Biochemist: The target is a GntR family transcriptional regulator from Actinomycetes.

Target sequence: MSLPEQLEEEIVLGLRFPRERLVEDELMRAFSAKRHVVRSALQELESRGLVERKPNVGAFVKAYTAKEVRDLYAVRELLEVHCARLIAVPVPAERLDELVEIQRRHDAGVETGQLHEVMKANTAFHRTLFGLSDNTVLVDAIQRHAQMAHAIRSVTVTSPEYLARSRNEHWAMIEALRAGDPETLAETCREHLLPSRDAYLNRLTAP

Starting antibody Fv: VH: EVQLQESGPSLVKPSQTLSLTCSVTGDSITKNPWSWIRKFPGNKLEYMGYIGSKGYINYHPSLKSRISITRDTSKNQHYLQLSSVTTEDTATYYCANVSRDYWGEGTLVTVSA VL: DIVLTQSPATLSVTPGDSVSLSCRASQSVDYSLHWYQQKSHESPRLLIKYTSMLASGIPSRFSGSGSGTDFTLSINSVETEDFGMYFCQQRGSPPWTFGGGTKLEIK

This is the structural model for those sequences.
Amino acid sequence: MSLPEQLEEEIVLGLRFPRERLVEDELMRAFSAKRHVVRSALQELESRGLVERKPNVGAFVKAYTAKEVRDLYAVRELLEVHCARLIAVPVPAERLDELVEIQRRHDAGVETGQLHEVMKANTAFHRTLFGLSDNTVLVDAIQRHAQMAHAIRSVTVTSPEYLARSRNEHWAMIEALRAGDPETLAETCREHLLPSRDAYLNRLTAP
Amino acid sequence: EVQLQESGPSLVKPSQTLSLTCSVTGDSITKNPWSWIRKFPGNKLEYMGYIGSKGYINYHPSLKSRISITRDTSKNQHYLQLSSVTTEDTATYYCANVSRDYWGEGTLVTVSA
Amino acid sequence: DIVLTQSPATLSVTPGDSVSLSCRASQSVDYSLHWYQQKSHESPRLLIKYTSMLASGIPSRFSGSGSGTDFTLSINSVETEDFGMYFCQQRGSPPWTFGGGTKLEIK
């Protein structure tokens, strides 16, 4: 795994907290990496919305305000729901089989508590799902905004209840594709966004 | 509230075509797939097939040569036709959207000489 | 066709008892296993979707578990309104199929 991928994973898994300062010398030691590699990784994560750099102060794990969370998820809903409706049904069996195989890896990760495998399979599932639209520009836009939400998703990624719900929602998406039912697919995609959004917003107002 | 209601003859003779109508109120039939399911004497349920929101058709393979599911979007209705019926087609017929758990009340169709 | 075998065929219980109903698939259906209730002269009603998720409006005394080929519907403290037929349904492999049902009846 590359340094930006490792650091992203730490942020998603809640090992690095919102507003945490990301000190270059500490990252160099933690990852046994040269300064230019660390700087390149921080720049990459800043472009993905996971890191915020403040001039003359340093780099920090991005913290989203309630408004920023609502705005980000409004865009995610717009893109992901629209994409779901664009998917031509029926889906070719080979492409549907590919999606099923990814979901079986997700199932195994949820069952065994292997959060790295869950995260990897979840990313692959959503990219493959929206890829059924055959609109690479839309898929790339969806993926970019989903990556920005990784720190937000960290509040739910360790909860077995939310992981099981996510697993069931992925199977609901597969069933909707099998049924030729783009409206159920789109509604499931909309509902799928809510757990992480709501959990993060609730933490902003909790003692 | 979404409501589904089956209608059609309660008695059909062997070799004839069974024709049923499902009337949907409270939602557009173009938004969802709509299914036909039947329950045989002895409580055996069989999923017969569906018409998708875009008009795509999927039928149970054992019925494929005899079944037709169609719709009329202006009447908000979908239809089941099952040709060449035998007494083994005697069942209670339901129209449904299984994903959203919408079911009609069911209509018993008896196939008898 | 995937065959779903439900057991027992009939279960006689007193209100307040806790029960488990079994559904076994002839091959894996992953998590695409759903449970329906049907009372006399009524249409089927969805209870549990995707093995374990309660359908809208279903009391929490109902729960489901399992994956792959072996599935269980549990009712904690049966109420008089729970008597009737219970069916499992798979949507993992076409054609979609139902189990033969379990009748839950008053002892």

Structural biologist: All the structures and binding effects we discuss are computed predictions, not measurements.

Biochemist: Numbering each chain sequentially, with H: for heavy, L: for light and no prefix for the target, what does H:p.Asn32Asp/H:p.Tyr56His/L:p.Tyr50Trp do?

Structural biologist: It is predicted to be severely damaging, so the start remains the working design. Originally, L:Tyr50 lies against Asn168, Trp171 and Ala172 and hydrogen-bonds to Glu175, H:Tyr56 bonds to the Val89 backbone, and H:Asn32 grazes Asp181. The variant cannot be placed reliably, so contacts cannot tell us which change is responsible.

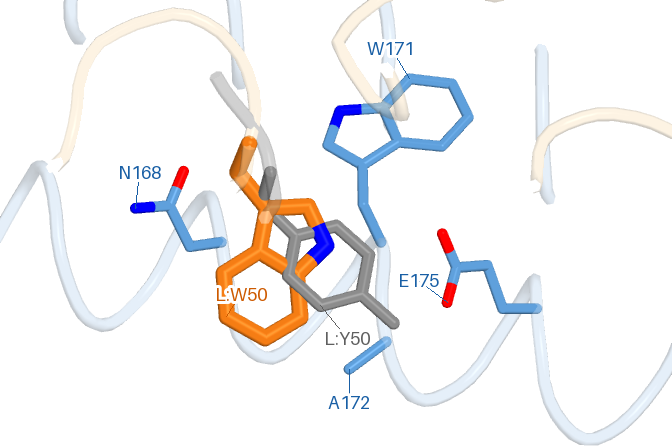
L:p.Tyr50Trp beside Asn168, Trp171 and Glu175, with the old side chain gray, the new one orange and target residues blue. Throughout, dashed lines are the polar contacts of just the one model drawn; the text goes by what most predictions agree on, which may be fewer bonds.

Biochemist: What about H:p.Gly52Asn/H:p.Ser99Phe/L:p.Ser52Asp?

Structural biologist: This is expected to enhance affinity and becomes the working design. The old residues hardly reach the target. Now H:Asn52 hydrogen-bonds to the backbone of Ala179 and Gly180, and H:Phe99 in CDR-H3 rests against Glu175, Ala179 and Thr184. L:Asp52 forms a salt bridge with Arg167 and bonds to Asn168. Larger side chains probably close gaps, though their contributions cannot be separated.

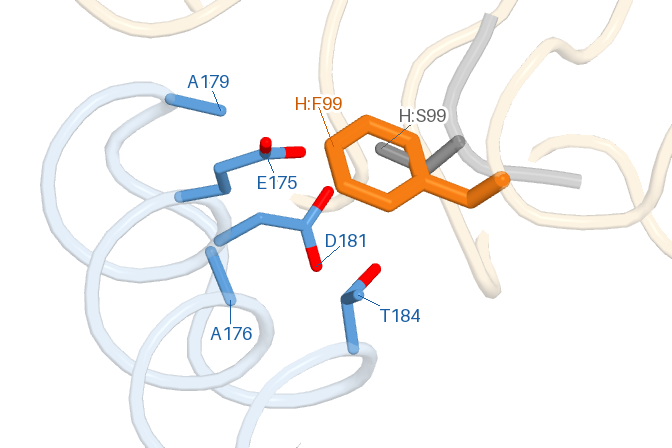
H:p.Ser99Phe with Glu175, Ala179 and Thr184.

Biochemist: How does H:p.Pro33Leu/L:p.Met53Gln compare with that?

Structural biologist: It outperforms the working design in silico, and both changes carry forward. H:Leu33 leans on Asp181 as proline does, while L:Gln53 has less contact with Asn168 than methionine. Elsewhere, H:Lys54 reaches Val89 and L:Tyr50 gains a backbone hydrogen bond with Asn168. The benefit may be indirect, since the changed residues' own contacts do not explain it.

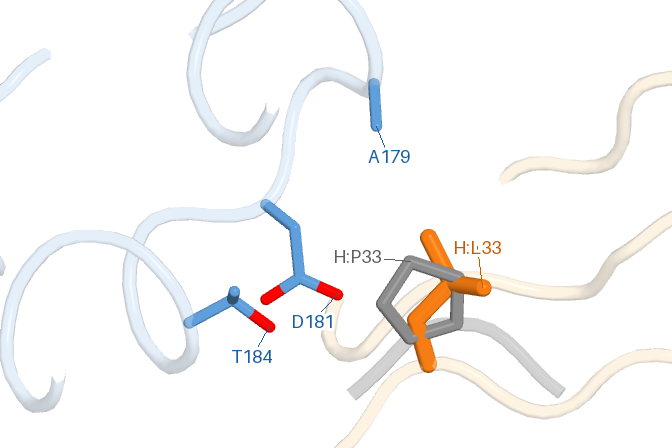
H:p.Pro33Leu with Ala179, Asp181 and Thr184.

Biochemist: And H:p.Leu33Met/L:p.Gly92Gln?

Structural biologist: Predicted affinity is essentially unchanged, so the working design stays. H:Met33 touches Ala179 instead of Asp181. L:Gln92 keeps glycine's hydrogen bond to Arg178, which uses the binder's backbone and so need not depend on the side chain.

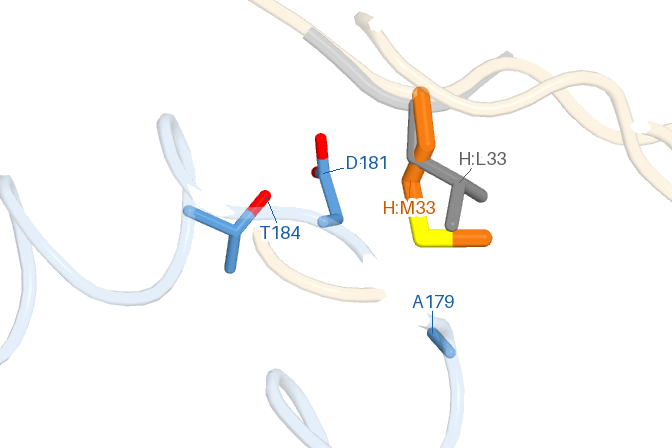
H:p.Leu33Met with Ala179 and Asp181.

Biochemist: What happens with H:p.Lys54Asn/L:p.Tyr31Val/L:p.Arg91Gln?

Structural biologist: That variant is far less likely to bind, by the model, and is dropped. In the working design, H:Lys54 contacts Val89 and Pro182, L:Tyr31 fits against Asp107, Arg167 and Trp171, and L:Arg91 pairs with the charge of Glu175. Removing a broad ring and a salt bridge could both be costly, but the variant's position is too uncertain to describe new contacts.

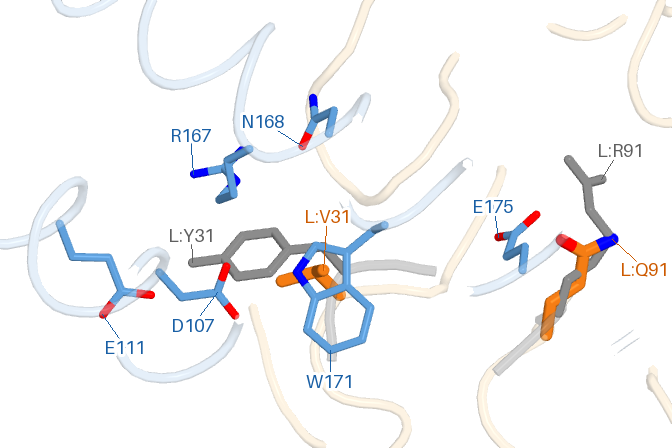
L:p.Tyr31Val/L:p.Arg91Gln laid onto the earlier design's pose, with Asp107, Arg167, Trp171 and Glu175.

Biochemist: How does the trial of H:p.Thr30Val/L:p.Asp30Asn go?

Structural biologist: The pair is predicted to be tolerated, without gain, and is not kept. L:Asn30 still touches Trp171 but replaces aspartate's salt bridge to Arg104 with a hydrogen bond. It also removes a negative charge near Asp107, so lost attraction and relieved repulsion may cancel. Either residue at H:30 only brushes Glu183.

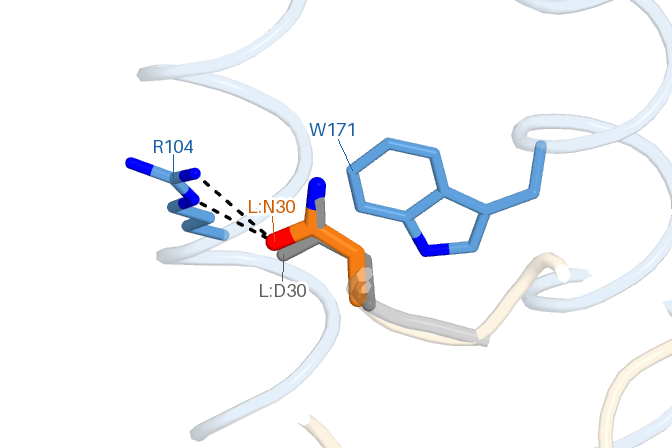
L:p.Asp30Asn with Arg104 and Trp171.

Biochemist: What of H:p.Lys31Arg/H:p.Phe99Arg?

Structural biologist: It performs about equally in silico, leaving the working design in place. H:Arg99 retains contact with Glu175 and Thr184, adding a salt bridge to Glu175 and a hydrogen bond to Thr188, while H:Arg100 pairs with Glu187. However, L:Ser32 and L:His34 lose their bonds to Glu175, and H:Arg31 approaches the positive Arg85. The gains and losses appear to balance.

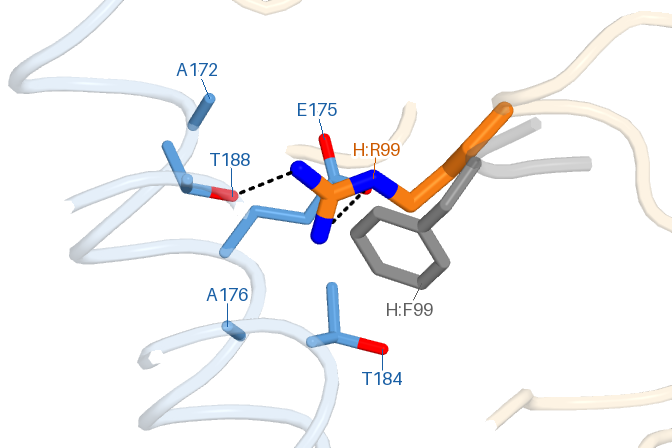
H:p.Phe99Arg with Glu175, Thr184 and Thr188.

Biochemist: And L:p.Tyr31His/L:p.His34Leu?

Structural biologist: These changes are expected to reduce affinity sharply and are discarded. L:His31 hydrogen-bonds to Asp107 and Arg167 but lacks tyrosine's contacts with Trp171 and Glu111. Nonpolar L:Leu34 cannot replace histidine's bond to Glu175, and some heavy-chain contacts disappear too. That bond also goes in the previous trial without net cost, so its loss may not be the whole explanation.

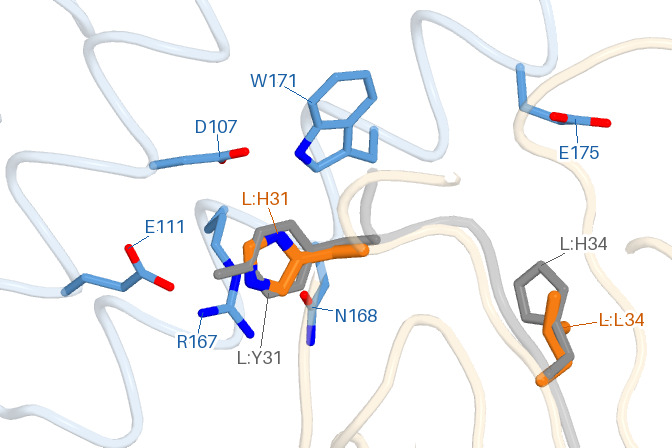
L:p.Tyr31His/L:p.His34Leu with Asp107, Arg167, Trp171 and Glu175.

Biochemist: Where does H:p.Lys31Gln/L:p.Tyr50Asn land?

Structural biologist: It underperforms in silico and is set aside. L:Asn50 preserves the hydrogen bond to Glu175 and still touches Asn168, but gives up the ring's packing against Trp171, Ala172 and Glu175. Position H:31 merely skims Glu183 before and after, so the missing ring is the likelier cause, although it is not tested alone.

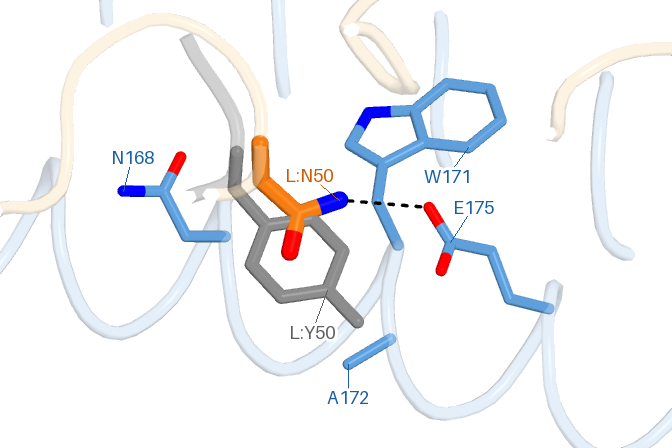
L:p.Tyr50Asn with Asn168, Trp171, Ala172 and Glu175.

Biochemist: What does H:p.Asn52Ser/L:p.Tyr31Phe do?

Structural biologist: By the model, it is about as likely to bind, and the working design stands. L:Phe31 loses the hydrogen bond to Glu111 yet still lies against Asp107, Arg167 and Trp171, suggesting that the ring matters more than the hydroxyl. H:Ser52 keeps asparagine's bond to the Gly180 backbone, though not to Ala179.

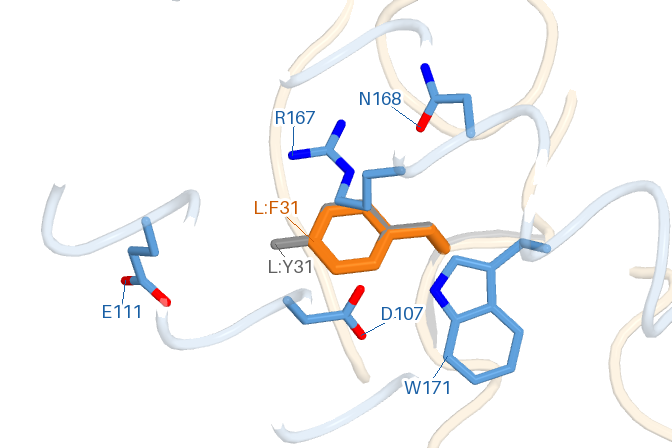
L:p.Tyr31Phe with Asp107, Glu111, Arg167 and Trp171.

Biochemist: How about H:p.Tyr50Ile/H:p.Asn52Tyr/H:p.Ser53Arg?

Structural biologist: A large drop in affinity is expected, so none carries forward. H:Ile50 loses tyrosine's contact with Ala179. H:Tyr52 touches that alanine but lacks asparagine's bonds to the target backbone, and H:Lys54 leaves Val89 and Pro182. H:Arg53 trades serine's hydrogen bonding to Asp181 for a salt bridge and bonds to Thr184, apparently too little to offset a poorer fit of CDR-H2.

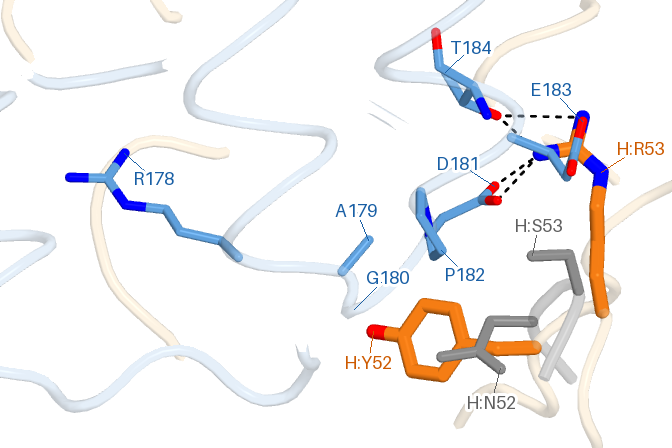
H:p.Asn52Tyr/H:p.Ser53Arg with Ala179, Gly180, Asp181 and Thr184.

Biochemist: And L:p.Ser32Asn/L:p.Asp52Ser/L:p.Arg91Tyr?

Structural biologist: This set underperforms badly in silico and is rejected. L:Asn32 bonds to Glu175 just as serine does. But L:Ser52 gives up the salt bridge to Arg167 and the bond to Asn168, while L:Tyr91 loses the salt bridge to Glu175. The missing charge pairs plausibly explain the decline, in unknown shares.

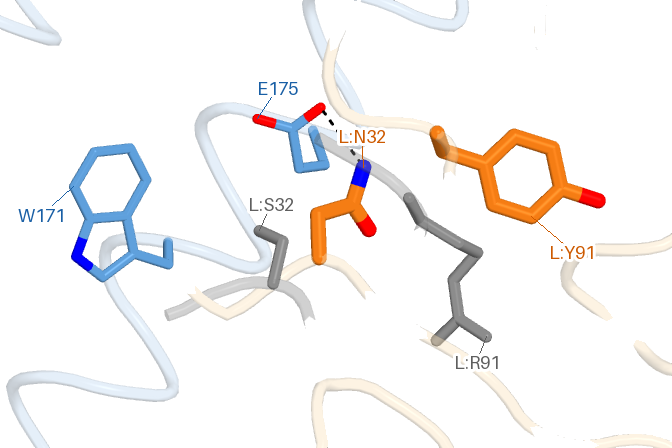
L:p.Ser32Asn/L:p.Arg91Tyr with Trp171 and Glu175.

Biochemist: What comes of H:p.Lys31Arg/L:p.Ser32Ile?

Structural biologist: The combination is predicted to be neutral and is not adopted. L:Ile32 exchanges serine's bond to Glu175 for nonpolar contact with Trp171, and L:His34 also lets go of Glu175. H:Arg31 gains a salt bridge to Glu183 but sits near Arg85. Each change seems to bring a trade-off.

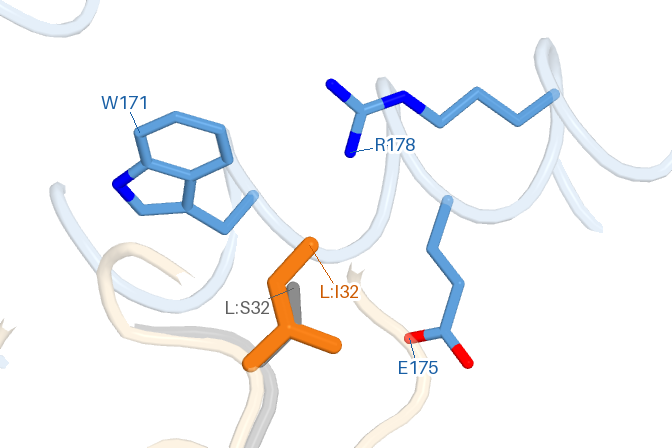
L:p.Ser32Ile with Trp171, Glu175 and Arg178.

Biochemist: How does H:p.Phe99Tyr/L:p.Tyr50Asn/L:p.Gly92Gln fare?

Structural biologist: It is predicted to be highly damaging and is not kept. L:Asn50 again loses the ring's contacts with Trp171 and Ala172. H:Tyr99 bonds to the Glu175 backbone but leaves Ala176, L:Gln92 retains the bond to Arg178, and H:Ser53 loses its backbone bond to Asp181. The decline exceeds that of the earlier L:Asn50 trial, so the accompanying changes may contribute.

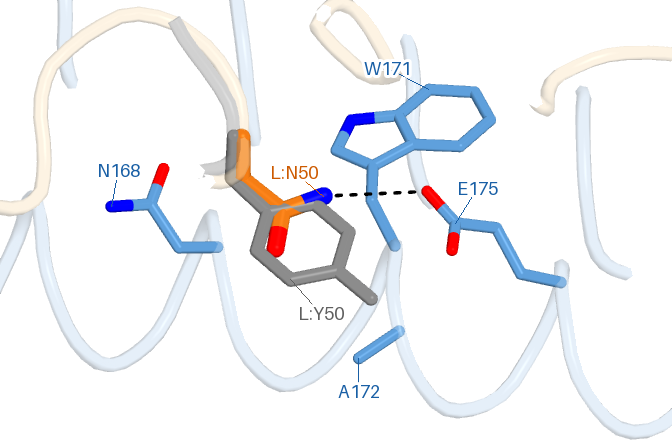
L:p.Tyr50Asn beside Asn168, Trp171, Ala172 and Glu175.

Biochemist: Which design is best overall?

Structural biologist: The one carrying H:p.Pro33Leu/H:p.Gly52Asn/H:p.Ser99Phe/L:p.Ser52Asp/L:p.Met53Gln. It far outperforms the start in silico, with a confidently predicted interface.

Its sequence: VH: EVQLQESGPSLVKPSQTLSLTCSVTGDSITKNLWSWIRKFPGNKLEYMGYINSKGYINYHPSLKSRISITRDTSKNQHYLQLSSVTTEDTATYYCANVFRDYWGEGTLVTVSA VL: DIVLTQSPATLSVTPGDSVSLSCRASQSVDYSLHWYQQKSHESPRLLIKYTDQLASGIPSRFSGSGSGTDFTLSINSVETEDFGMYFCQQRGSPPWTFGGGTKLEIK

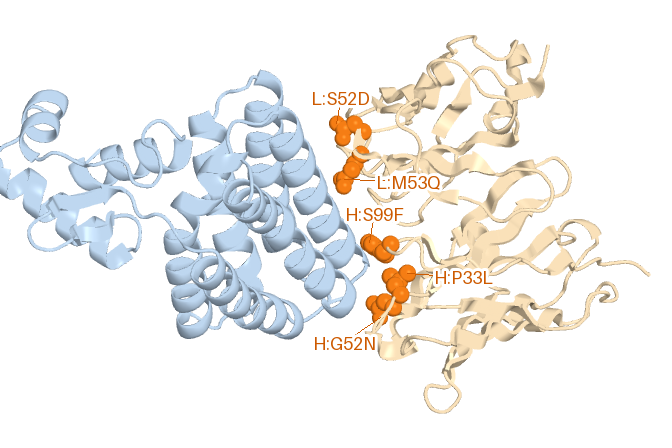
The whole final complex, with the target pale blue, the binder pale orange and side chains that differ from the start as orange spheres.

Biochemist: So what does this target want from a binder?

Structural biologist: Every trial combines changes, so individual preferences are inferences. Around Trp171, the predictions favor aromatic rings: tyrosine at L:50 and tyrosine or phenylalanine at L:31. They also favor complementary charges, with L:Arg91 facing Glu175 and L:Asp52 facing Arg167.

On the heavy chain, they favor small polar residues at H:52 and H:53 against the Gly180–Asp181 loop, H:Tyr50 on Ala179, leucine or methionine at H:33, and phenylalanine or arginine at H:99 spanning Glu175 and Thr184. Positions H:30, H:31, L:30 and L:32 appear more permissive.

The predictions argue against shrinking the light-chain rings, removing the charges at L:52 and L:91, or crowding CDR-H2 with bulky side chains, even when the replacement offers a new hydrogen bond or salt bridge.